Mutations at the interface of a nanobody and an archaeal nucleotidyl transferase domain

The target is a polymerase nucleotidyl transferase domain-containing protein from Thermoproteaceae: MVNYDYLIEDARRRQDVFRNLDRYLRIIKEVVKSIDPNAEVYLFGSVAENRYALSSDIDVLVITNVDPGIILERLWKAGIEPPFEIHVRTPDKLTYYERFSKLIKV

The binder is a nanobody with this starting sequence: QVQLQESGGGLVQAGGSLRLSCKASGITFRIRMMTWYRQAPGKERELVALIYSSGNADTVDSVKGRFTISRDNVQNTVYLEMNNLKPEDTAVYYCNARLSGPRGSYWGQGTQVTVSS

Predicted starting complex, target first:
Amino acid sequence: MVNYDYLIEDARRRQDVFRNLDRYLRIIKEVVKSIDPNAEVYLFGSVAENRYALSSDIDVLVITNVDPGIILERLWKAGIEPPFEIHVRTPDKLTYYERFSKLIKV
Amino acid sequence: QVQLQESGGGLVQAGGSLRLSCKASGITFRIRMMTWYRQAPGKERELVALIYSSGNADTVDSVKGRFTISRDNVQNTVYLEMNNLKPEDTAVYYCNARLSGPRGSYWGQGTQVTVSS
Repeated sequence: MVNYDYLIEDARRRQDVFRNLDRYLRIIKEVVKSIDPNAEVYLFGSVAENRYALSSDIDVLVITNVDPGIILERLWKAGIEPPFEIHVRTPDKLTYYERFSKLIKV
Repeated sequence: QVQLQESGGGLVQAGGSLRLSCKASGITFRIRMMTWYRQAPGKERELVALIYSSGNADTVDSVKGRFTISRDNVQNTVYLEMNNLKPEDTAVYYCNARLSGPRGSYWGQGTQVTVSS
């Protein structure tokens, strides 16, 4: 049932992302800011808390009033796909994340 | 081979509701994200909603408050609950699945939704 070639390729892709995380976060910030210069980008979740594994999602919070669809599709076109999990929220939601998560500004 | 089958489309009057389903079969990788797109005549395909395996979900502003995406991980099925439908929601609706693997994503064949005024 499981195709081992796909599992190996997934592992290689994930290793590349984690080894080059700063570069990917820079791409995320650049794309988001090109759409909304006032947007803010934060890393949160297990990666921000330094307790992640290669199987972990990389949780990114984008604070913007721009339609989530515009943000998400532009990020996908720039190669930002799983393991990245992109949360697009309006500024009024930032307080919730600050209360329940460690946020690292990108 | 991964296959996605949409269902639940049809003709409905404005103000009505529909529930679309997208069932994934032939899964050889963990599905990380499922999305709904739609394409109206003469327009480009556009994102409607997405849901990650974590349950984190988003909808585009044009359908926020009217459409809800959900998933059943046991059945490998994603749903789009569409309420208060408007003629401008008329389109072919497609589901897309992103897997952990080299292919990136898979598309369904689409289901027609027609909202009459």

The site spans a target helix carrying Tyr6 and Asp10, another carrying Leu72 and Trp76, and the strand from Phe84 to Arg89. Binder CDR1 and CDR3 reach the first helix, while CDR2 lies along the strand and, with nearby framework residues, meets the second helix. Residues are numbered sequentially along each chain, not by an antibody scheme. All structures and outcomes here are predicted, and none is measured. Each trial is compared with the reference, the best design up to that point, and mutations are always in the binder.

Trial 1 combines Phe29Glu, Tyr52Thr, Asp58Glu and Thr59Asp, and the binder is predicted to be far looser than the reference. In the reference, binder Phe29 rests on target Tyr6, Tyr52 lies against target Glu85 and hydrogen-bonds to the Ile86 backbone, and Asp58 forms a salt bridge with target Arg89. The variant has no reliable pose. Losing aromatic rings and adding negative charge near an acid-rich surface could both contribute.

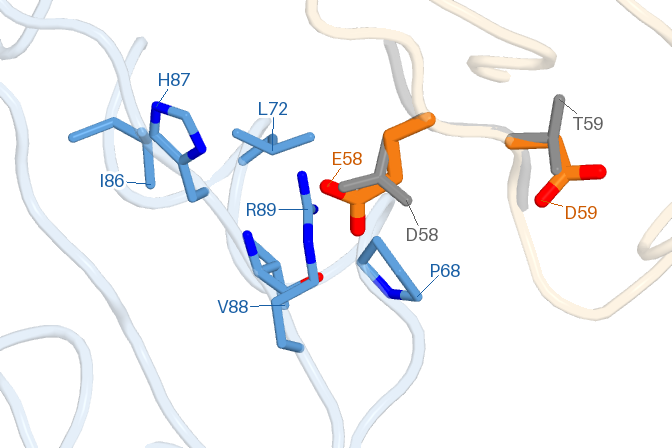
Asp58Glu and Thr59Asp overlaid on the reference pose near target Pro68 and Arg89, with old side chains gray, new ones orange and target residues blue. In every panel, a dashed line is a polar contact in that particular model; the text follows the consensus of the predictions, so the two can differ.

Trial 2 makes Tyr52Leu alone, and the variant is expected to bind far worse. No dependable pose remains. Leucine is hydrophobic but lacks tyrosine's reach, flat ring and hydroxyl, which suggests that the packing on target Glu85, the bond to the Ile86 backbone, or both, anchor CDR2.

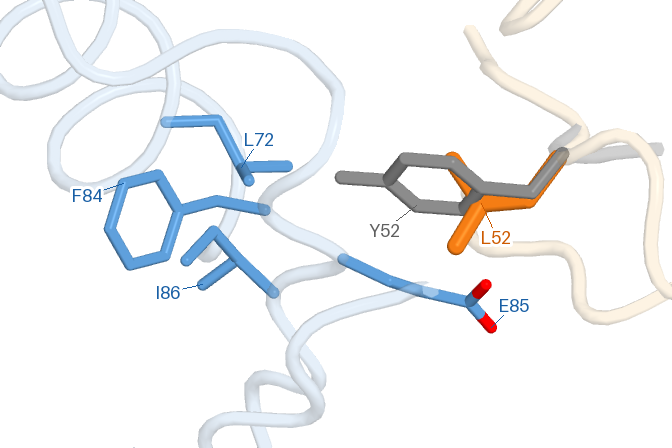
Tyr52Leu overlaid on the reference pose beside target Glu85 and Ile86.

Trial 3 makes Ala57Trp, and predicted binding is higher. Binder Ala57 only grazes target Arg89, and the tryptophan makes no persistent target contact, so the contacts do not explain the gain. This variant becomes the reference.

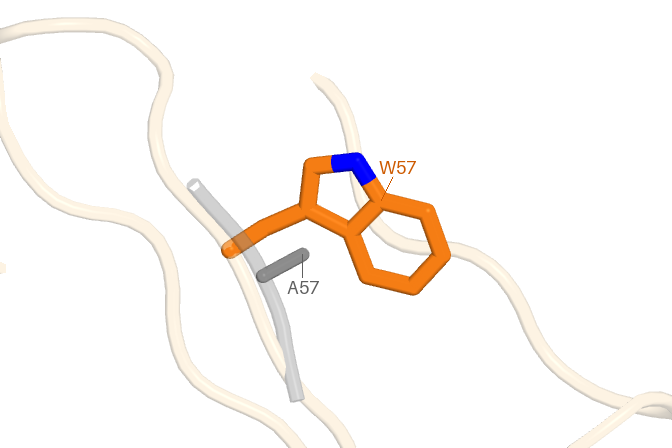
Ala57Trp, with no target residue close enough to be drawn.

Trial 4 introduces Thr28Ile, Arg30Val and Asp58Asn, and the model rates the result better than the reference. Binder residue 58 gives up its Pro68 contact and Arg89 salt bridge on the target, and instead packs on Leu72 and hydrogen-bonds to Arg89 and the backbone of Ile86 and Val88. An amide both donates and accepts hydrogen bonds, which plausibly suits an exposed strand edge. Binder Ile28 stays clear of the target, and Val30 meets target Tyr6 as the arginine did. The binder's Trp57 backbone also gains a bond to target Arg89. No mutation is isolated, and all three are carried forward.

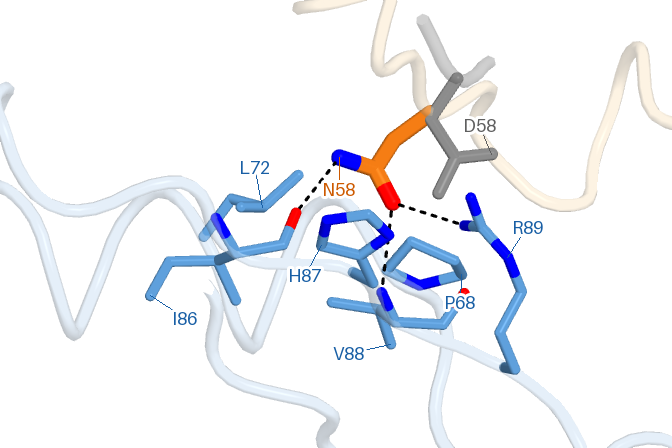
Asp58Asn beside target Leu72, Ile86, Val88 and Arg89.

Trial 5 carries Val30Arg, Tyr52Asp, Ser54Gly and Asn58Tyr, and the modelled complex appears far less stable than the reference. Its pose is uncertain. The variant replaces both Tyr52 and Asn58, which bond to the target backbone, and Asp52 would bring a negative charge close to target Glu85.

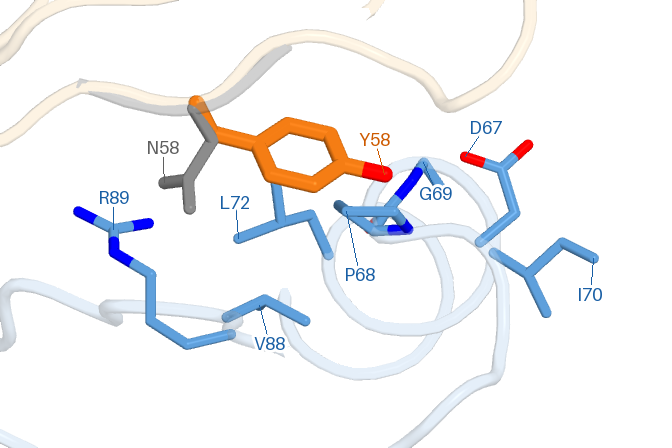
Asn58Tyr overlaid on the reference pose near target Pro68, Leu72 and Arg89.

Trial 6 combines Tyr52Lys, Ser54Asp, Pro102Leu and Tyr106Pro, and the binder is likely far looser. Lysine could in principle pair with target Glu85, but no trustworthy pose emerges. Binder Ser54, which hydrogen-bonds to that glutamate, becomes a like charge, and the CDR3 residues touching target Glu9 and Tyr6 are both replaced.

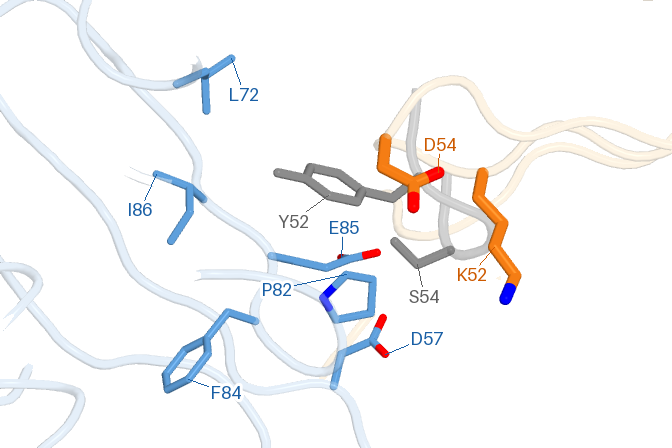
Tyr52Lys and Ser54Asp near target Asp57, Glu85 and Ile86.

Trial 7 makes Val30Gly, Tyr52Arg and Tyr106Gly, and the variant is predicted to bind far worse. The binder cannot be placed with confidence. The glycines remove side chains that meet target Tyr6, and nothing suggests that arginine's charge compensates for the ring at position 52.

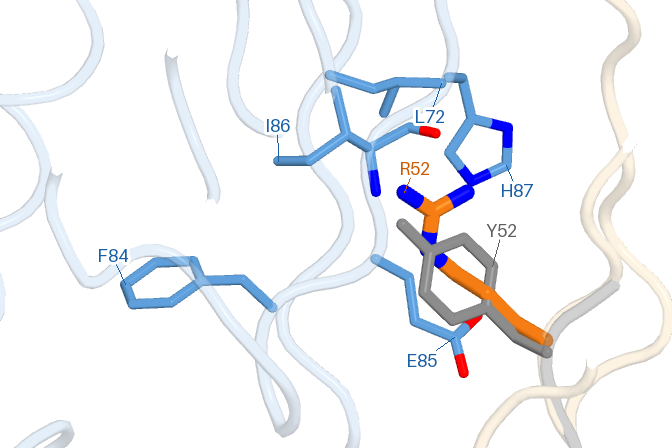
Tyr52Arg overlaid on the reference pose beside target Glu85 and Ile86.

Trial 8 makes Ser100Leu, and predicted binding is about steady. The serine hydrogen-bonds to target Asp10, whereas the leucine packs on Asp10 and Pro82. Binder Leu50 gains contact with target Leu72, while binder Ile27, Pro102 and Arg103 lose contact with target Asn3, Glu9 and Asp5, respectively. The gains and losses seem to cancel, and the reference keeps Ser100.

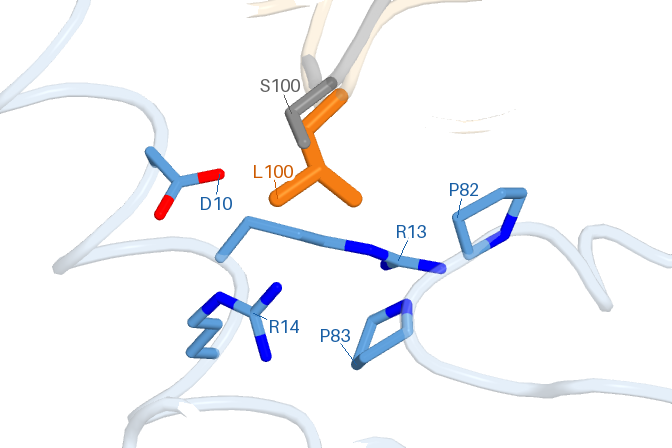
Ser100Leu near target Asp10 and Pro82.

Trial 9 introduces Ser54Gly, Asn56Asp, Asn58Trp and Pro102Asn, and the model rates it far worse than the reference. No reliable pose is found, although binder Tyr52 is intact. Binder Asn56 normally packs on and hydrogen-bonds to target His87, and Asn58 bonds to the strand backbone. Replacing these amides with an acid and a bulky ring may disrupt that pairing.

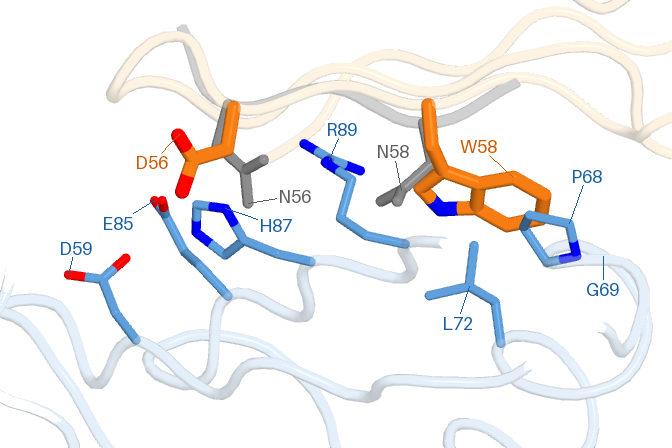
Asn58Trp and Asn56Asp overlaid on the reference pose near target Leu72, His87 and Arg89.

Trial 10 carries Ile27Pro, Tyr52Arg, Arg98Ile and Pro102Gln, and the modelled complex appears far less stable, with no well-defined pose. Binder Ile27 packs on target Asn3 and Tyr6 in the reference, while Arg98 has no lasting contact. The loss of Tyr52 may be enough to account for the result.

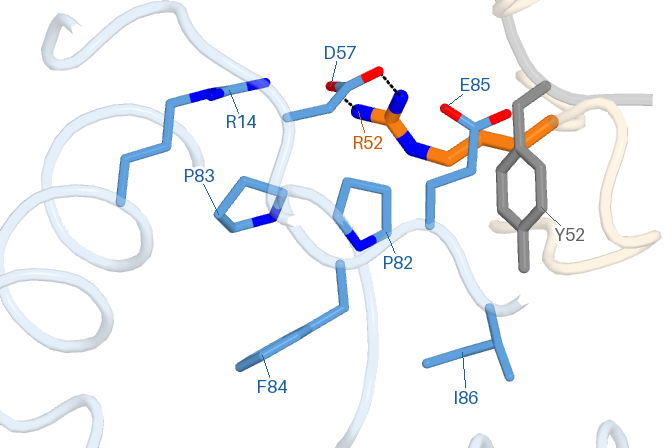
Tyr52Arg near target Asp57, Glu85 and Ile86.

Trial 11 combines Ile27Phe, Tyr52Trp, Ser54Gly and Asn56Asp, and the binder is expected to be far looser. The pose is again unresolved. Tryptophan keeps position 52 aromatic but changes its shape and polar group, and Asp56 adds an acid near target Glu85. Their effects cannot be separated from those of the other mutations.

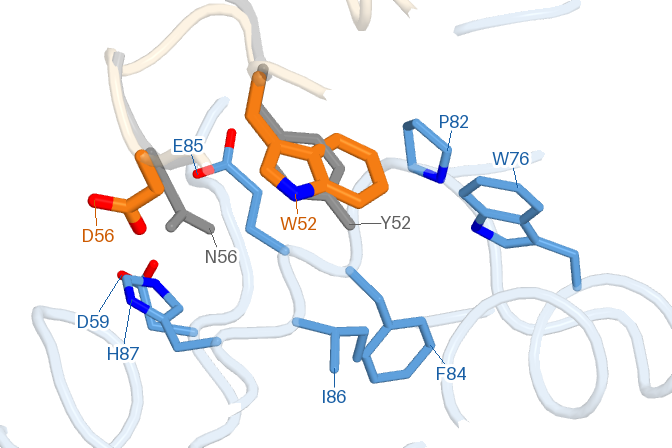
Tyr52Trp and Asn56Asp overlaid on the reference pose near target Glu85, Ile86 and His87.

Trial 12 makes Tyr52Leu on the current reference, and the variant is predicted to bind far worse. As in trial 2, there is no dependable pose, so the added strand bonds from binder Asn58 apparently cannot stand in for the tyrosine.

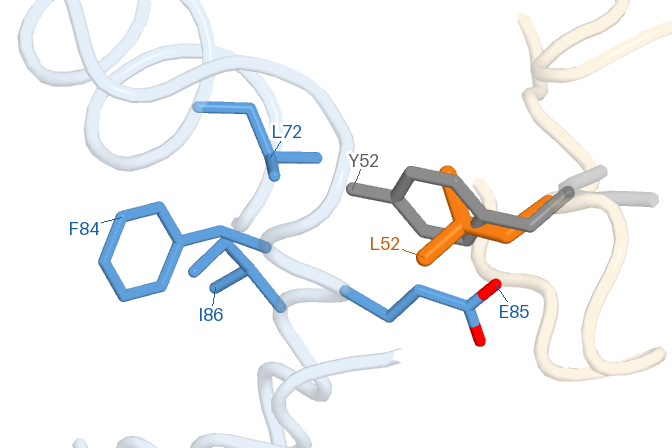
Tyr52Leu overlaid on the reference pose near target Phe84, Glu85 and Ile86.

Trial 13 makes Arg32Val, Tyr52Phe, Ser53Tyr and Leu99Tyr, and predicted binding is far lower. Here a pose survives. Binder Phe52 packs on target Glu85 and Ile86 but loses the backbone hydrogen bond, which points to a role for the hydroxyl. Binder Val32 still touches target Pro82 but cannot form the salt bridge to Asp10, and Tyr53 only brushes target Glu85. Binder residues 99 and 30 lose their packing on target Tyr6, and Ser100 loses its bond to Asp10. Any of these losses may contribute.

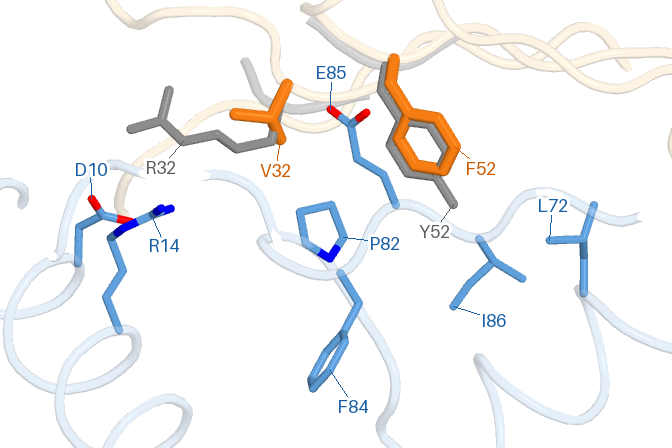
Tyr52Phe and Arg32Val near target Asp10, Pro82, Glu85 and Ile86.

Trial 14 introduces Ile27Thr, Arg32Lys and Asn58Pro, and the model rates it far worse than the reference, without a reliable pose. Lysine preserves the charge that pairs with target Asp10, though not arginine's geometry, and threonine offers less packing against target Tyr6. Proline cannot reproduce the hydrogen bonds of binder Asn58 and may distort CDR2.

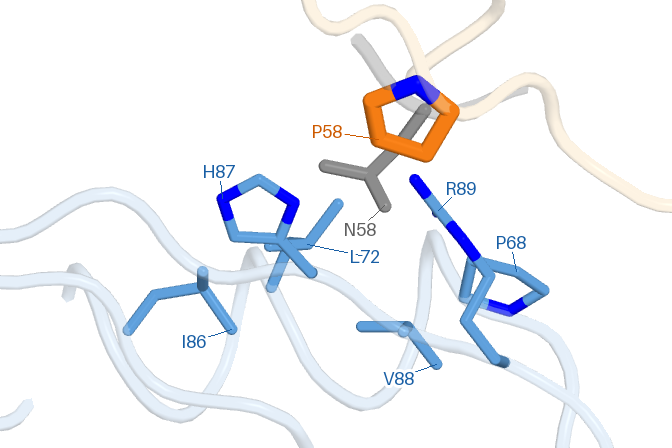
Asn58Pro beside target Ile86, Val88 and Arg89.

Trial 15 carries Phe29Ile, Tyr52Ser, Asn56Gly and Pro102Ala, and the modelled complex appears far less stable. Its pose is uncertain. Every mutation shrinks a contacting side chain, including binder Phe29 against target Asn3 and Leu7. Serine retains a hydroxyl at position 52 but is probably too short to place it as tyrosine does.

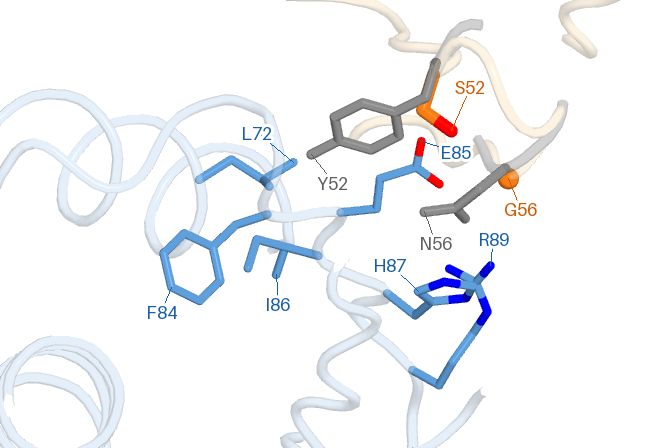
Asn56Gly and Tyr52Ser overlaid on the reference pose near target Glu85, Ile86 and His87.

Trial 16 combines Ile28Thr, Val30Arg, Ser54Gly and Trp57Val, and the binder is likely tighter than the reference. Binder Gly54 hydrogen-bonds to target Glu85 through its backbone, and Val57 keeps the backbone bond to target Arg89, so neither bond needs the previous side chain. Binder Thr28 and Arg30, both restored starting residues, only skim target Met1 and Tyr6. Binder Phe29 regains target Tyr6 and Leu50 regains target Leu72, although contacts with target Asn3, Asp5 and Glu73 from other residues are lost. The gain cannot be assigned to one mutation, but it suggests that Ser54Gly was not the main problem in trials 5, 9 and 11. All four mutations are kept.

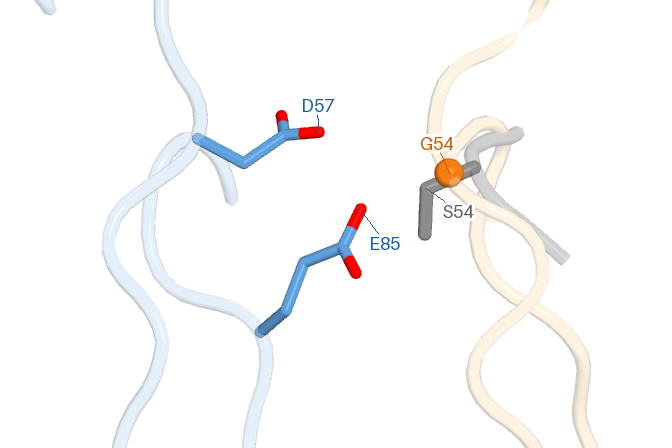
Ser54Gly near target Asp57 and Glu85.

The trial 16 variant is the best design overall, with a confidently modelled interface and far better predicted binding than the start. It differs from the start only by Ser54Gly, Ala57Val and Asp58Asn, all in CDR2: QVQLQESGGGLVQAGGSLRLSCKASGITFRIRMMTWYRQAPGKERELVALIYSGGNVNTVDSVKGRFTISRDNVQNTVYLEMNNLKPEDTAVYYCNARLSGPRGSYWGQGTQVTVSS

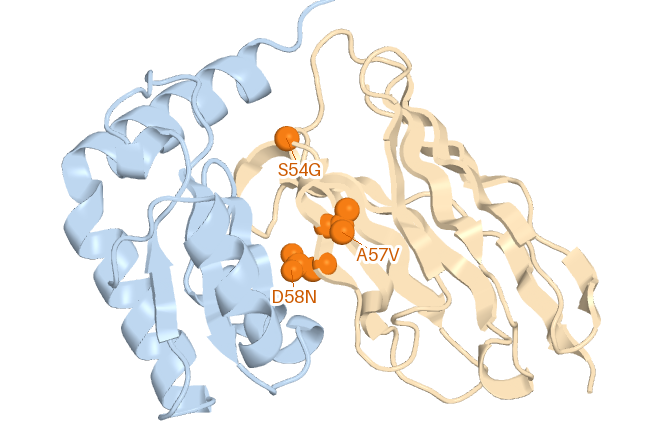
The whole final complex, with the target pale blue, the binder pale orange and side chains that differ from the start shown as orange spheres.

The predictions favor a binder whose CDR2 hydrogen-bonds along the target strand from Glu85 to Arg89. Tyrosine at binder position 52 has the strongest support, since every variant lacking it fares far worse, although only leucine is tested alone. Neutral amides at 56 and 58 suit target His87, Arg89 and the strand backbone, while glycine at 54 and valine at 57 bond through their own backbones. Around this core, the favored design keeps binder Arg32 paired with target Asp10, Phe29 and Leu99 against target Tyr6, and hydrophobic Met33, Leu47 and Leu50 over target Trp76, with Leu50 also on Leu72. Binder position 100 accepts serine or leucine. The predictions argue against replacing Tyr52 and, less firmly because these mutations come only in groups, against acids near target Glu85, bulky rings or proline at binder position 58, and removing the positive charge that faces target Asp10.